Student: How does a small protein grip a largely helical surface where greasy and charged side chains lie close together? It has to cover the first kind without stranding the second away from water. The target is a TipAS antibiotic-recognition domain protein from Streptococcus: MKKKEKKEKKMRKSEEKKRQKELSYSWESSLIKESNKKWNSYSNTKQKAILEECENIFLEIANFQQVGIKTPEIKELLVRWHKFIQNFYEPSLEVLRGLGHTYADDERFRVKFEEIDPDLPDFLKSAIDYYVDELEDIWLQEQYDILENKSEL

The starting minibinder is: MSIIEEIMKGFEKLFKFSAKMVDEAFKRLMKIVEKLAEFAKEKGLDVTELIKEEGKKLLREAFKAAGLSEKEEEKLIEKYLKEVEKKIKKIMQ

Computed backbone of the complex, before any changes:
Amino acid sequence: MKKKEKKEKKMRKSEEKKRQKELSYSWESSLIKESNKKWNSYSNTKQKAILEECENIFLEIANFQQVGIKTPEIKELLVRWHKFIQNFYEPSLEVLRGLGHTYADDERFRVKFEEIDPDLPDFLKSAIDYYVDELEDIWLQEQYDILENKSEL
Amino acid sequence: MSIIEEIMKGFEKLFKFSAKMVDEAFKRLMKIVEKLAEFAKEKGLDVTELIKEEGKKLLREAFKAAGLSEKEEEKLIEKYLKEVEKKIKKIMQ
Repeated sequence: MKKKEKKEKKMRKSEEKKRQKELSYSWESSLIKESNKKWNSYSNTKQKAILEECENIFLEIANFQQVGIKTPEIKELLVRWHKFIQNFYEPSLEVLRGLGHTYADDERFRVKFEEIDPDLPDFLKSAIDYYVDELEDIWLQEQYDILENKSEL
Repeated sequence: MSIIEEIMKGFEKLFKFSAKMVDEAFKRLMKIVEKLAEFAKEKGLDVTELIKEEGKKLLREAFKAAGLSEKEEEKLIEKYLKEVEKKIKKIMQ
């Protein structure tokens, strides 16, 4: 009985290590390590200021919801939000879009944003989608211009 | 628990993206590649290699954002580049 229990406990520890390695492979990356290193390199004062800016951004977005997602006011707030993310790493446009979807579709985030304003999660998703769409359109226009210049050669 | 602490816990999740987020990013990337290829076809341009290079850059950004390792990114980029090439060829015909 004790010999069998010890063998089973050793087998469970081996499987746990394998799962931890697989999880490290699936979503743990050098990006996460670099983000944590960057954040931890900041002074406590700077960290606090960045977190206060983050809170202020979401409060201001909630207060300006009625001006609409296609307005300079919301765009400027989303530029500040985008810069806040850059304290951790440089996000691609698809990461920014994914964050907006997470705010509305992940219950932990949704609940926290609903505490600020009940419409905020869905507004953030729509506003961030529009913000990213505008950046994509700018990027696409740049590619169109490049393609046209090459056709002249 | 303060709202700041909840936001900080949530940011760990913000930097972790599931496999479904990678698939979603790829679908949106393919729409961008489609728009570029249709523009090139409309103008009578043969820019297949340029579009493939830009598609590679976009794929790298999407997979890096999904938190994949550099080696995993390279494997997935090669796989999805074959799909990008198929999409471009179909549009340019």

Tutor: All the structures and binding outcomes here are computed, and none is measured. Each variant makes replacements in the template, meaning the best binder so far.

Student: How do phenylalanine 11 to tyrosine, lysine 35 to asparagine and leucine 58 to valine together affect the favourability of binding?

Tutor: It is predicted to go down. Neither this variant nor the starting binder settles into a reliable pose, so contacts cannot explain why. The start remains the template.

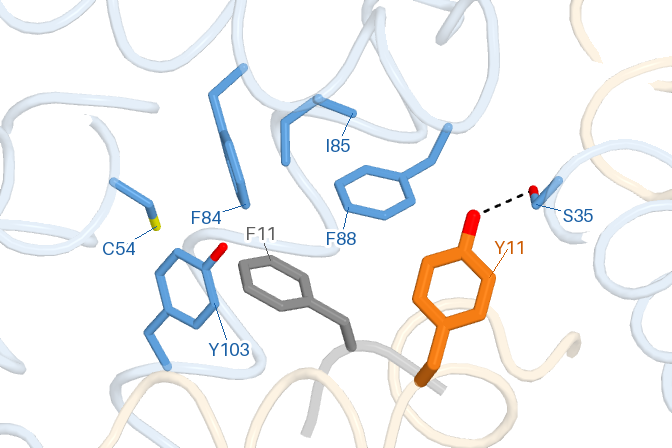
Phenylalanine 11 to tyrosine, with the old side chain gray, the new one orange, and target residues including Phe84, Ile85 and Phe88 blue. Here and below, any dashes link polar atoms that lie close in one sampled model; the text counts only contacts that most of the models share.

Student: Which direction does affinity move with leucine 50 to glutamate?

Tutor: Sharply upward, in the prediction. A credible pose appears, with the binder's Glu50, in helix 3, lying against the target's Lys150. An acid plausibly suits that positive neighbour better than leucine does, though no salt bridge is evident. This becomes the template.

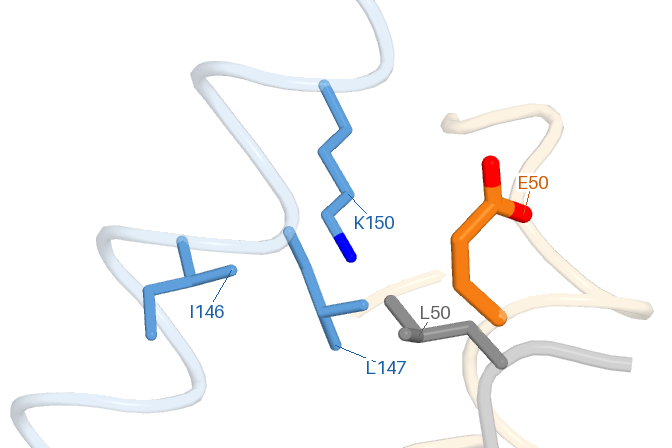
Leucine 50 to glutamate, with the target's Ile146, Leu147 and Lys150.

Student: Give a verdict on isoleucine 51 to tyrosine: tighter, looser or the same?

Tutor: Looser, the model says. Either side chain rests on the target's Leu147, but with tyrosine the binder's Leu36 and Val47 lose that leucine while Phe39 gains it. The larger ring may disturb a snug hydrophobic cluster, so Ile51 stays.

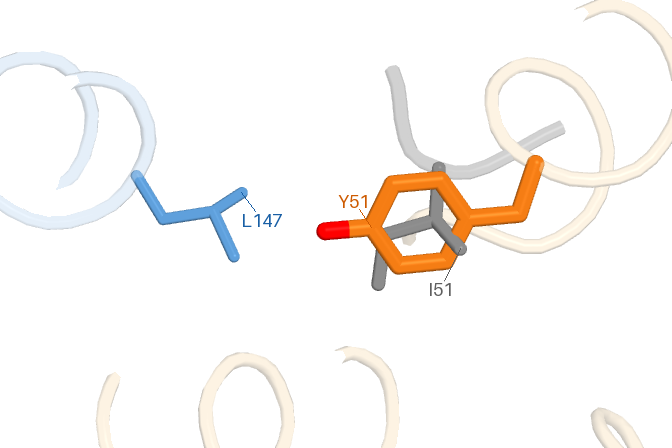
Isoleucine 51 to tyrosine, with the target's Leu147.

Student: I'm tempted to drop arginine 28 to proline. Would I miss a better binder?

Tutor: No, predicted binding declines. The binder's Arg28 forms salt bridges with the target's Glu94 and Glu136, despite sitting near the like charge of Arg97. Proline merely leans on Glu94. It also lacks the backbone hydrogen that helix 2 needs, which may matter more than the lost charge.

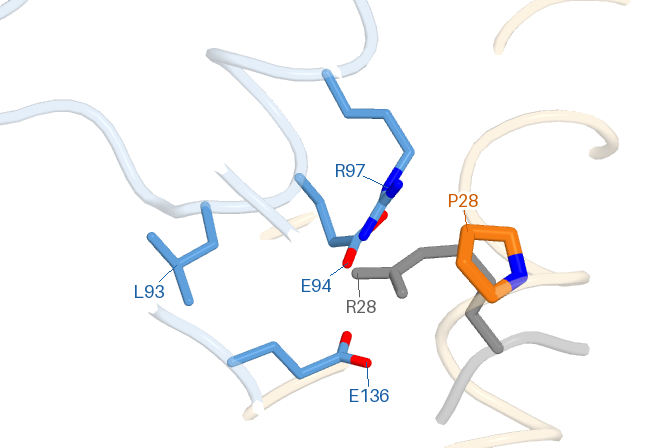
Arginine 28 to proline, with the target's Glu94, Arg97 and Glu136.

Student: After glycine 67 to tryptophan, does the binder hold on more or less avidly?

Tutor: Apparently neither; predicted binding is about level. The binder's loop glycine makes a backbone hydrogen bond with the target's Trp27. Tryptophan gives that up and only grazes Leu23, Ser26 and Trp27, so its bulk seems to find no pocket. The template stands.

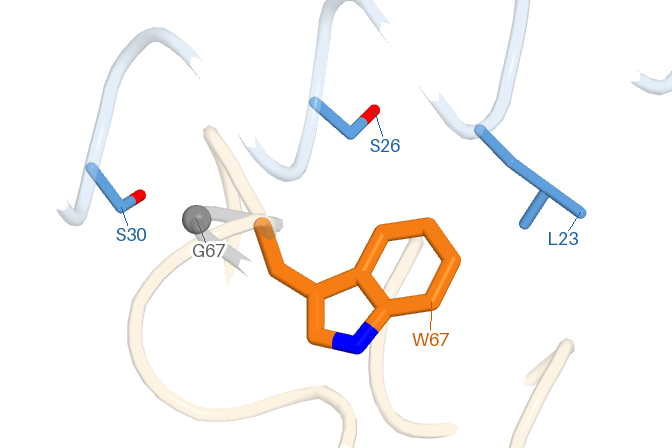
Tryptophan replacing glycine 67, with the target's Leu23, Ser26 and Ser30 and the old binder laid onto the new pose.

Student: What does alanine 19 to glutamate do to the favourability of binding?

Tutor: It goes up in the model, and this becomes the template. The contacts don't explain it. Alanine, in helix 2, brushes the target's Leu23, glutamate has no lasting partner in this pose, and other binder residues let go of the target's Ser26 and Trp27.

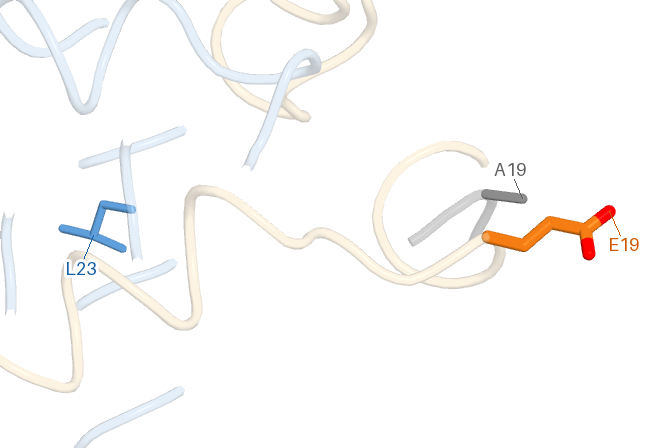
Alanine 19 to glutamate, with the target's Leu23.

Student: Which way does affinity move with isoleucine 4 to leucine?

Tutor: It is predicted to stay about where it is. In helix 1, isoleucine touches the target's Leu51, Cys54 and Glu55, while leucine keeps only Leu51. The binder's Ile7 picks up Cys54 and its Leu14 reaches Val95, perhaps compensating. Ile4 stays.

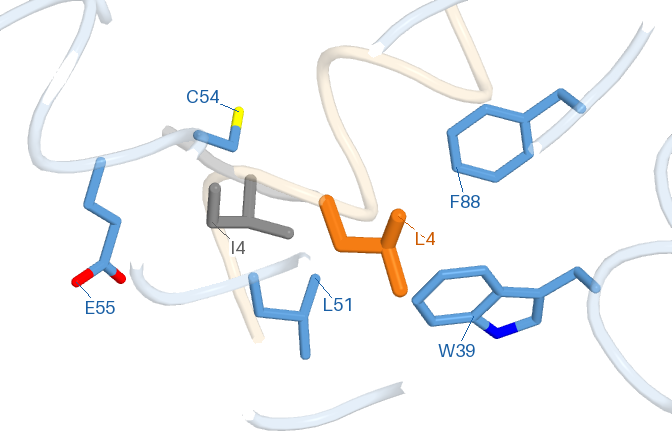
Isoleucine 4 to leucine, with target residues including Leu51, Cys54 and Glu55.

Student: Tighter, looser or the same with glutamate 12 to aspartate?

Tutor: Much the same, as computed. Neither acid at this loop position has a steady target partner in the current pose, so shortening it probably costs little. The template keeps glutamate.

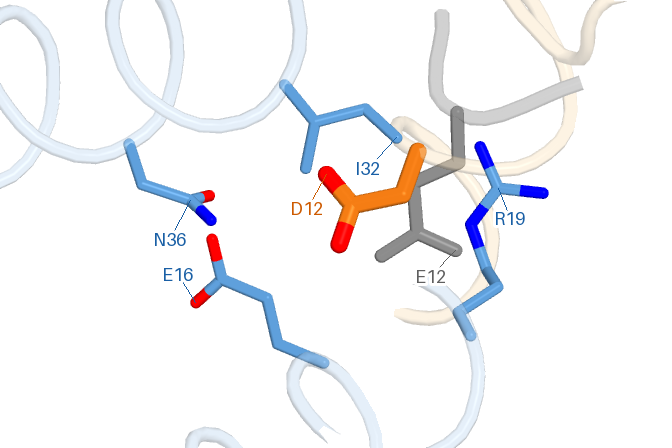
Glutamate 12 to aspartate, with the target's Glu16, Arg19, Ile32 and Asn36 and the old binder laid onto the new pose.

Student: Would I miss a better binder by skipping lysine 13 to glycine, alanine 65 to aspartate and glutamate 72 to serine, made together?

Tutor: No, expect about equal binding. Removing the binder's Lys13 loses a salt bridge with the target's Asp106, but also relieves a like-charge encounter with Arg108. At position 65, alanine skims the target's Ser92 and Val95, whereas aspartate hydrogen-bonds to the first and presses on the second. Position 72 has no steady contact either way. The effects may cancel, and nothing is carried forward.

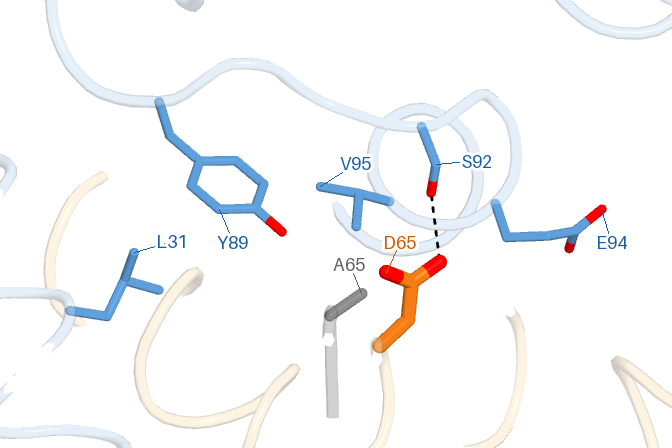
Alanine 65 to aspartate, with target residues including Ser92 and Val95.

Student: Is binding more or less avid after isoleucine 7 to methionine, arginine 28 to asparagine and alanine 62 to valine?

Tutor: Far more avid, the prediction suggests, and the pose shifts. Binder position 7 moves from the target's Phe58 and Phe84 to Lys112 and Phe113, where flexible methionine may fit well. The binder's Ile4 takes up Phe58, and its Glu6 forms a salt bridge with Lys112. Val62 makes a new, faint contact with the target's Val95.

Student: And the arginine's salt bridge?

Tutor: It goes, along with the repulsion from the target's Arg97; Asn28 only brushes Glu94 and Arg97. So that bridge is dispensable here. No single replacement can take the credit, and all three enter the template.

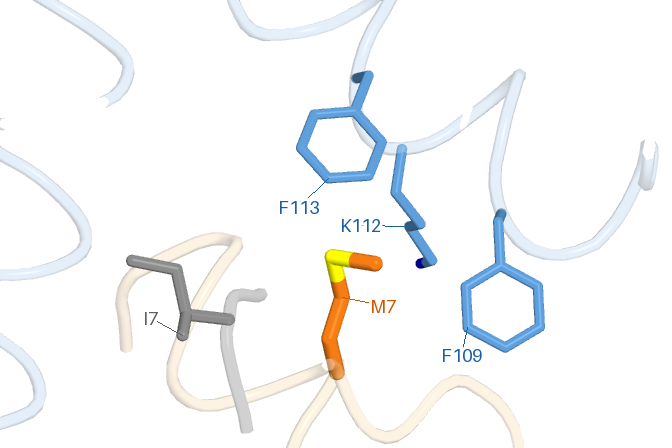
Isoleucine 7 to methionine, with the target's Phe109, Lys112 and Phe113 and the old binder laid onto the new pose.

Student: How does binding respond to isoleucine 3 to valine, glutamate 12 to aspartate and isoleucine 32 to leucine?

Tutor: Its predicted favourability goes down. In the template's new pose, the binder's Glu12 lies against the target's Arg108 and Phe109, and the shorter aspartate loses both. Binder position 3 trades the target's Glu115 for Phe58 and Phe113, while position 32 trades Glu94 for Leu140. Any of these could contribute, and none is kept.

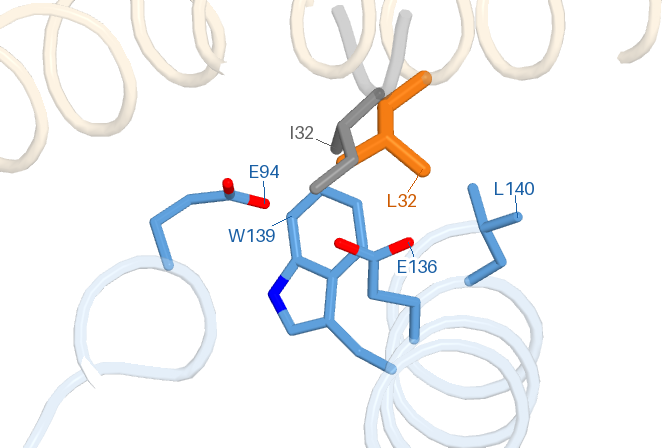
Isoleucine 32 to leucine, with the target's Glu94, Glu136, Trp139 and Leu140.

Student: Where does affinity go with lysine 64 to alanine?

Tutor: Downward, by prediction. The binder's Lys64, in helix 3, lies along the target's Leu31 and has a backbone hydrogen bond with Ser29. Alanine touches Trp27 instead, and the pose shifts. Lysine's long hydrocarbon stem probably helps seat the helix, so it stays.

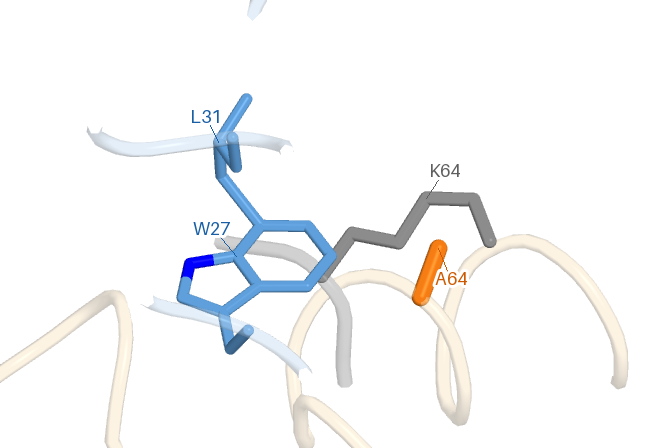
Lysine 64 to alanine, with the target's Trp27 and Leu31.

Student: Your verdict on phenylalanine 15 to arginine?

Tutor: Much looser, in the model. The binder's loop residue Phe15 nestles among the target's Ile32, Ser35, Phe88 and Tyr89, with a backbone hydrogen bond to Tyr89. Arginine leaves that pocket for Trp27, and the pose shifts. Burying a charge in such a greasy recess is presumably too costly. Phe15 stays.

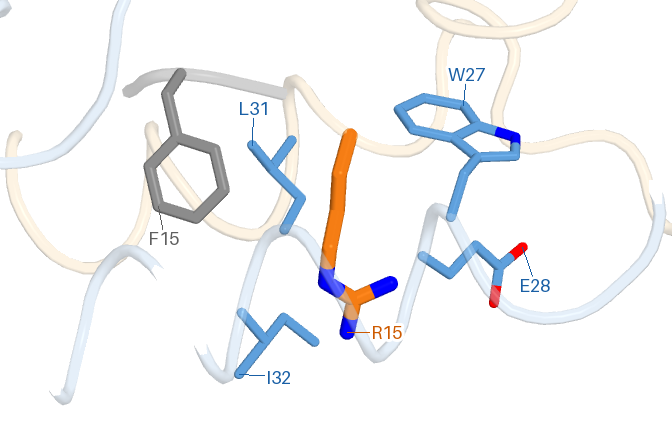
Phenylalanine 15 to arginine, with the target's Trp27, Glu28, Leu31 and Ile32 and the old binder laid onto the new pose.

Student: Suppose I drop the variant with glutamate 6 to glutamine, serine 18 to asparagine and glutamate 50 to asparagine. Do I miss a better binder?

Tutor: No, predicted binding falls steeply. Neutral Gln6 still touches the target's Lys112 but cannot form the salt bridge. The binder's Ser18 has hydrogen bonds with the target's Thr102 and Asp106, which asparagine loses. Asn50 rests on the target's Leu147 and gives up a light touch on Lys150. The pose shifts too. The lost polar pairings are a likely cause, though their shares cannot be separated. The template is unchanged.

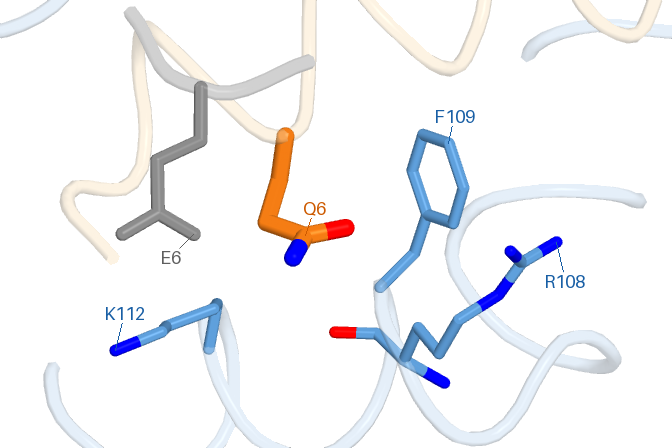
Glutamate 6 to glutamine, with the target's Arg108, Phe109 and Lys112 and the old binder laid onto the new pose.

Student: More or less avid after serine 2 to valine, glutamate 12 to methionine and valine 47 to leucine?

Tutor: Less avid, the model suggests, so these are left behind. As the pose shifts, binder position 12 abandons the target's Arg108 and Phe109 for Phe88. Val47 sits against the target's Leu147 and Ser151, but leucine hardly reaches Leu147. Position 2 loses a faint contact with the target's Glu55. Extra hydrophobic bulk does not seem to guarantee a better fit.

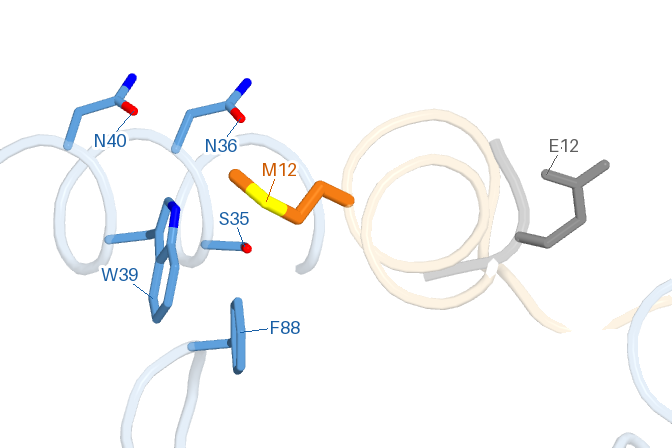
Glutamate 12 to methionine, with target residues including Trp39 and Phe88 and the old binder laid onto the new pose.

Student: How does isoleucine 3 to valine, alone, affect the favourability of binding?

Tutor: It is essentially unaffected in the prediction, and the template keeps isoleucine. Both side chains lie against the target's Lys112 and Glu115, so the extra carbon seems unnecessary. That points to position 12 or 32, or the combination, for the earlier decline involving this valine.

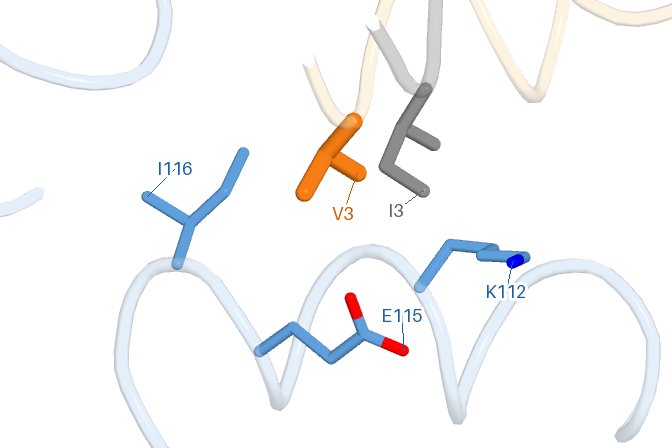
Isoleucine 3 to valine, with the target's Lys112, Glu115 and Ile116.

Student: Which direction does affinity take with glutamate 12 to alanine, phenylalanine 17 to glutamine and alanine 65 to aspartate?

Tutor: Far downward, as modelled, with a shifted pose. Ala12 loses the target's Arg108 and Phe109, and Gln17 loses the ring's packing on Val95 and Gly98. Asp65 keeps the target's Val95 and adds hydrogen bonding to Ser92. It was tolerated earlier, though in another pose and combination, so the loop replacements are the likelier cause. None is kept.

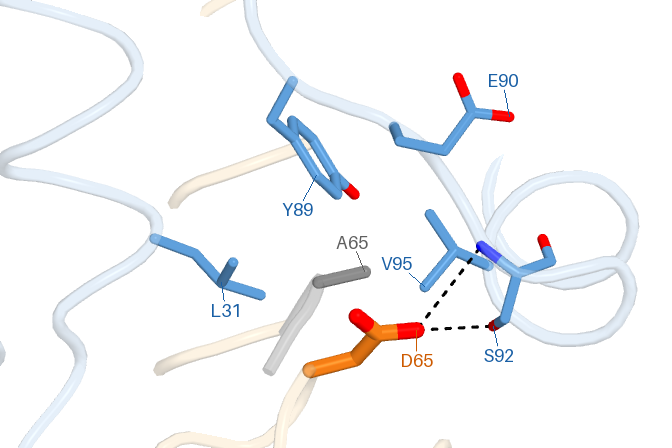
Alanine 65 to aspartate, with target residues including Tyr89, Ser92 and Val95.

Student: So which design comes out best?

Tutor: The template carrying leucine 50 to glutamate, alanine 19 to glutamate, isoleucine 7 to methionine, arginine 28 to asparagine and alanine 62 to valine. It is predicted to bind far better than the start, with a confidently modelled interface: MSIIEEMMKGFEKLFKFSEKMVDEAFKNLMKIVEKLAEFAKEKGLDVTEEIKEEGKKLLREVFKAAGLSEKEEEKLIEKYLKEVEKKIKKIMQ

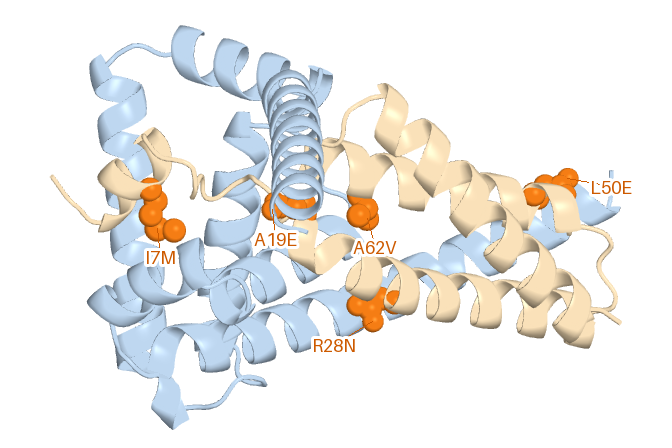
The whole final complex, with the target pale blue, the binder pale orange and side chains that differ from the start as orange spheres.

Student: What does this target want from a binder?

Tutor: The predictions favor hydrophobic anchors with well-placed polar neighbours. The clearest anchor is the binder's Phe15, beside the target's Phe88 and Tyr89. Nearby, the binder's Leu14 meets Phe58, Phe84, Tyr103 and Phe113, and its Phe17 covers Val95. Helix 1 adds the nonpolar Ile4 and Met7, while the binder's Leu36, Val47 and Ile51 gather around the target's Leu147.

They also favor acids facing the target's positive residues: Glu6 bridging to Lys112, Glu19 bridging to Arg108 in the final pose, Glu12 against Arg108 and Phe109, and Glu50 toward Lys150. A small hydrogen-bonding residue appears to suit binder position 18, and a long side chain position 64. Support for positions 6, 7, 12, 17, 18 and 47 comes from combined replacements, so it is less certain.

Avoid arginine at binder position 15, proline at 28, a bulky ring at 51 and alanine at 64, each of which weakens predicted binding on its own.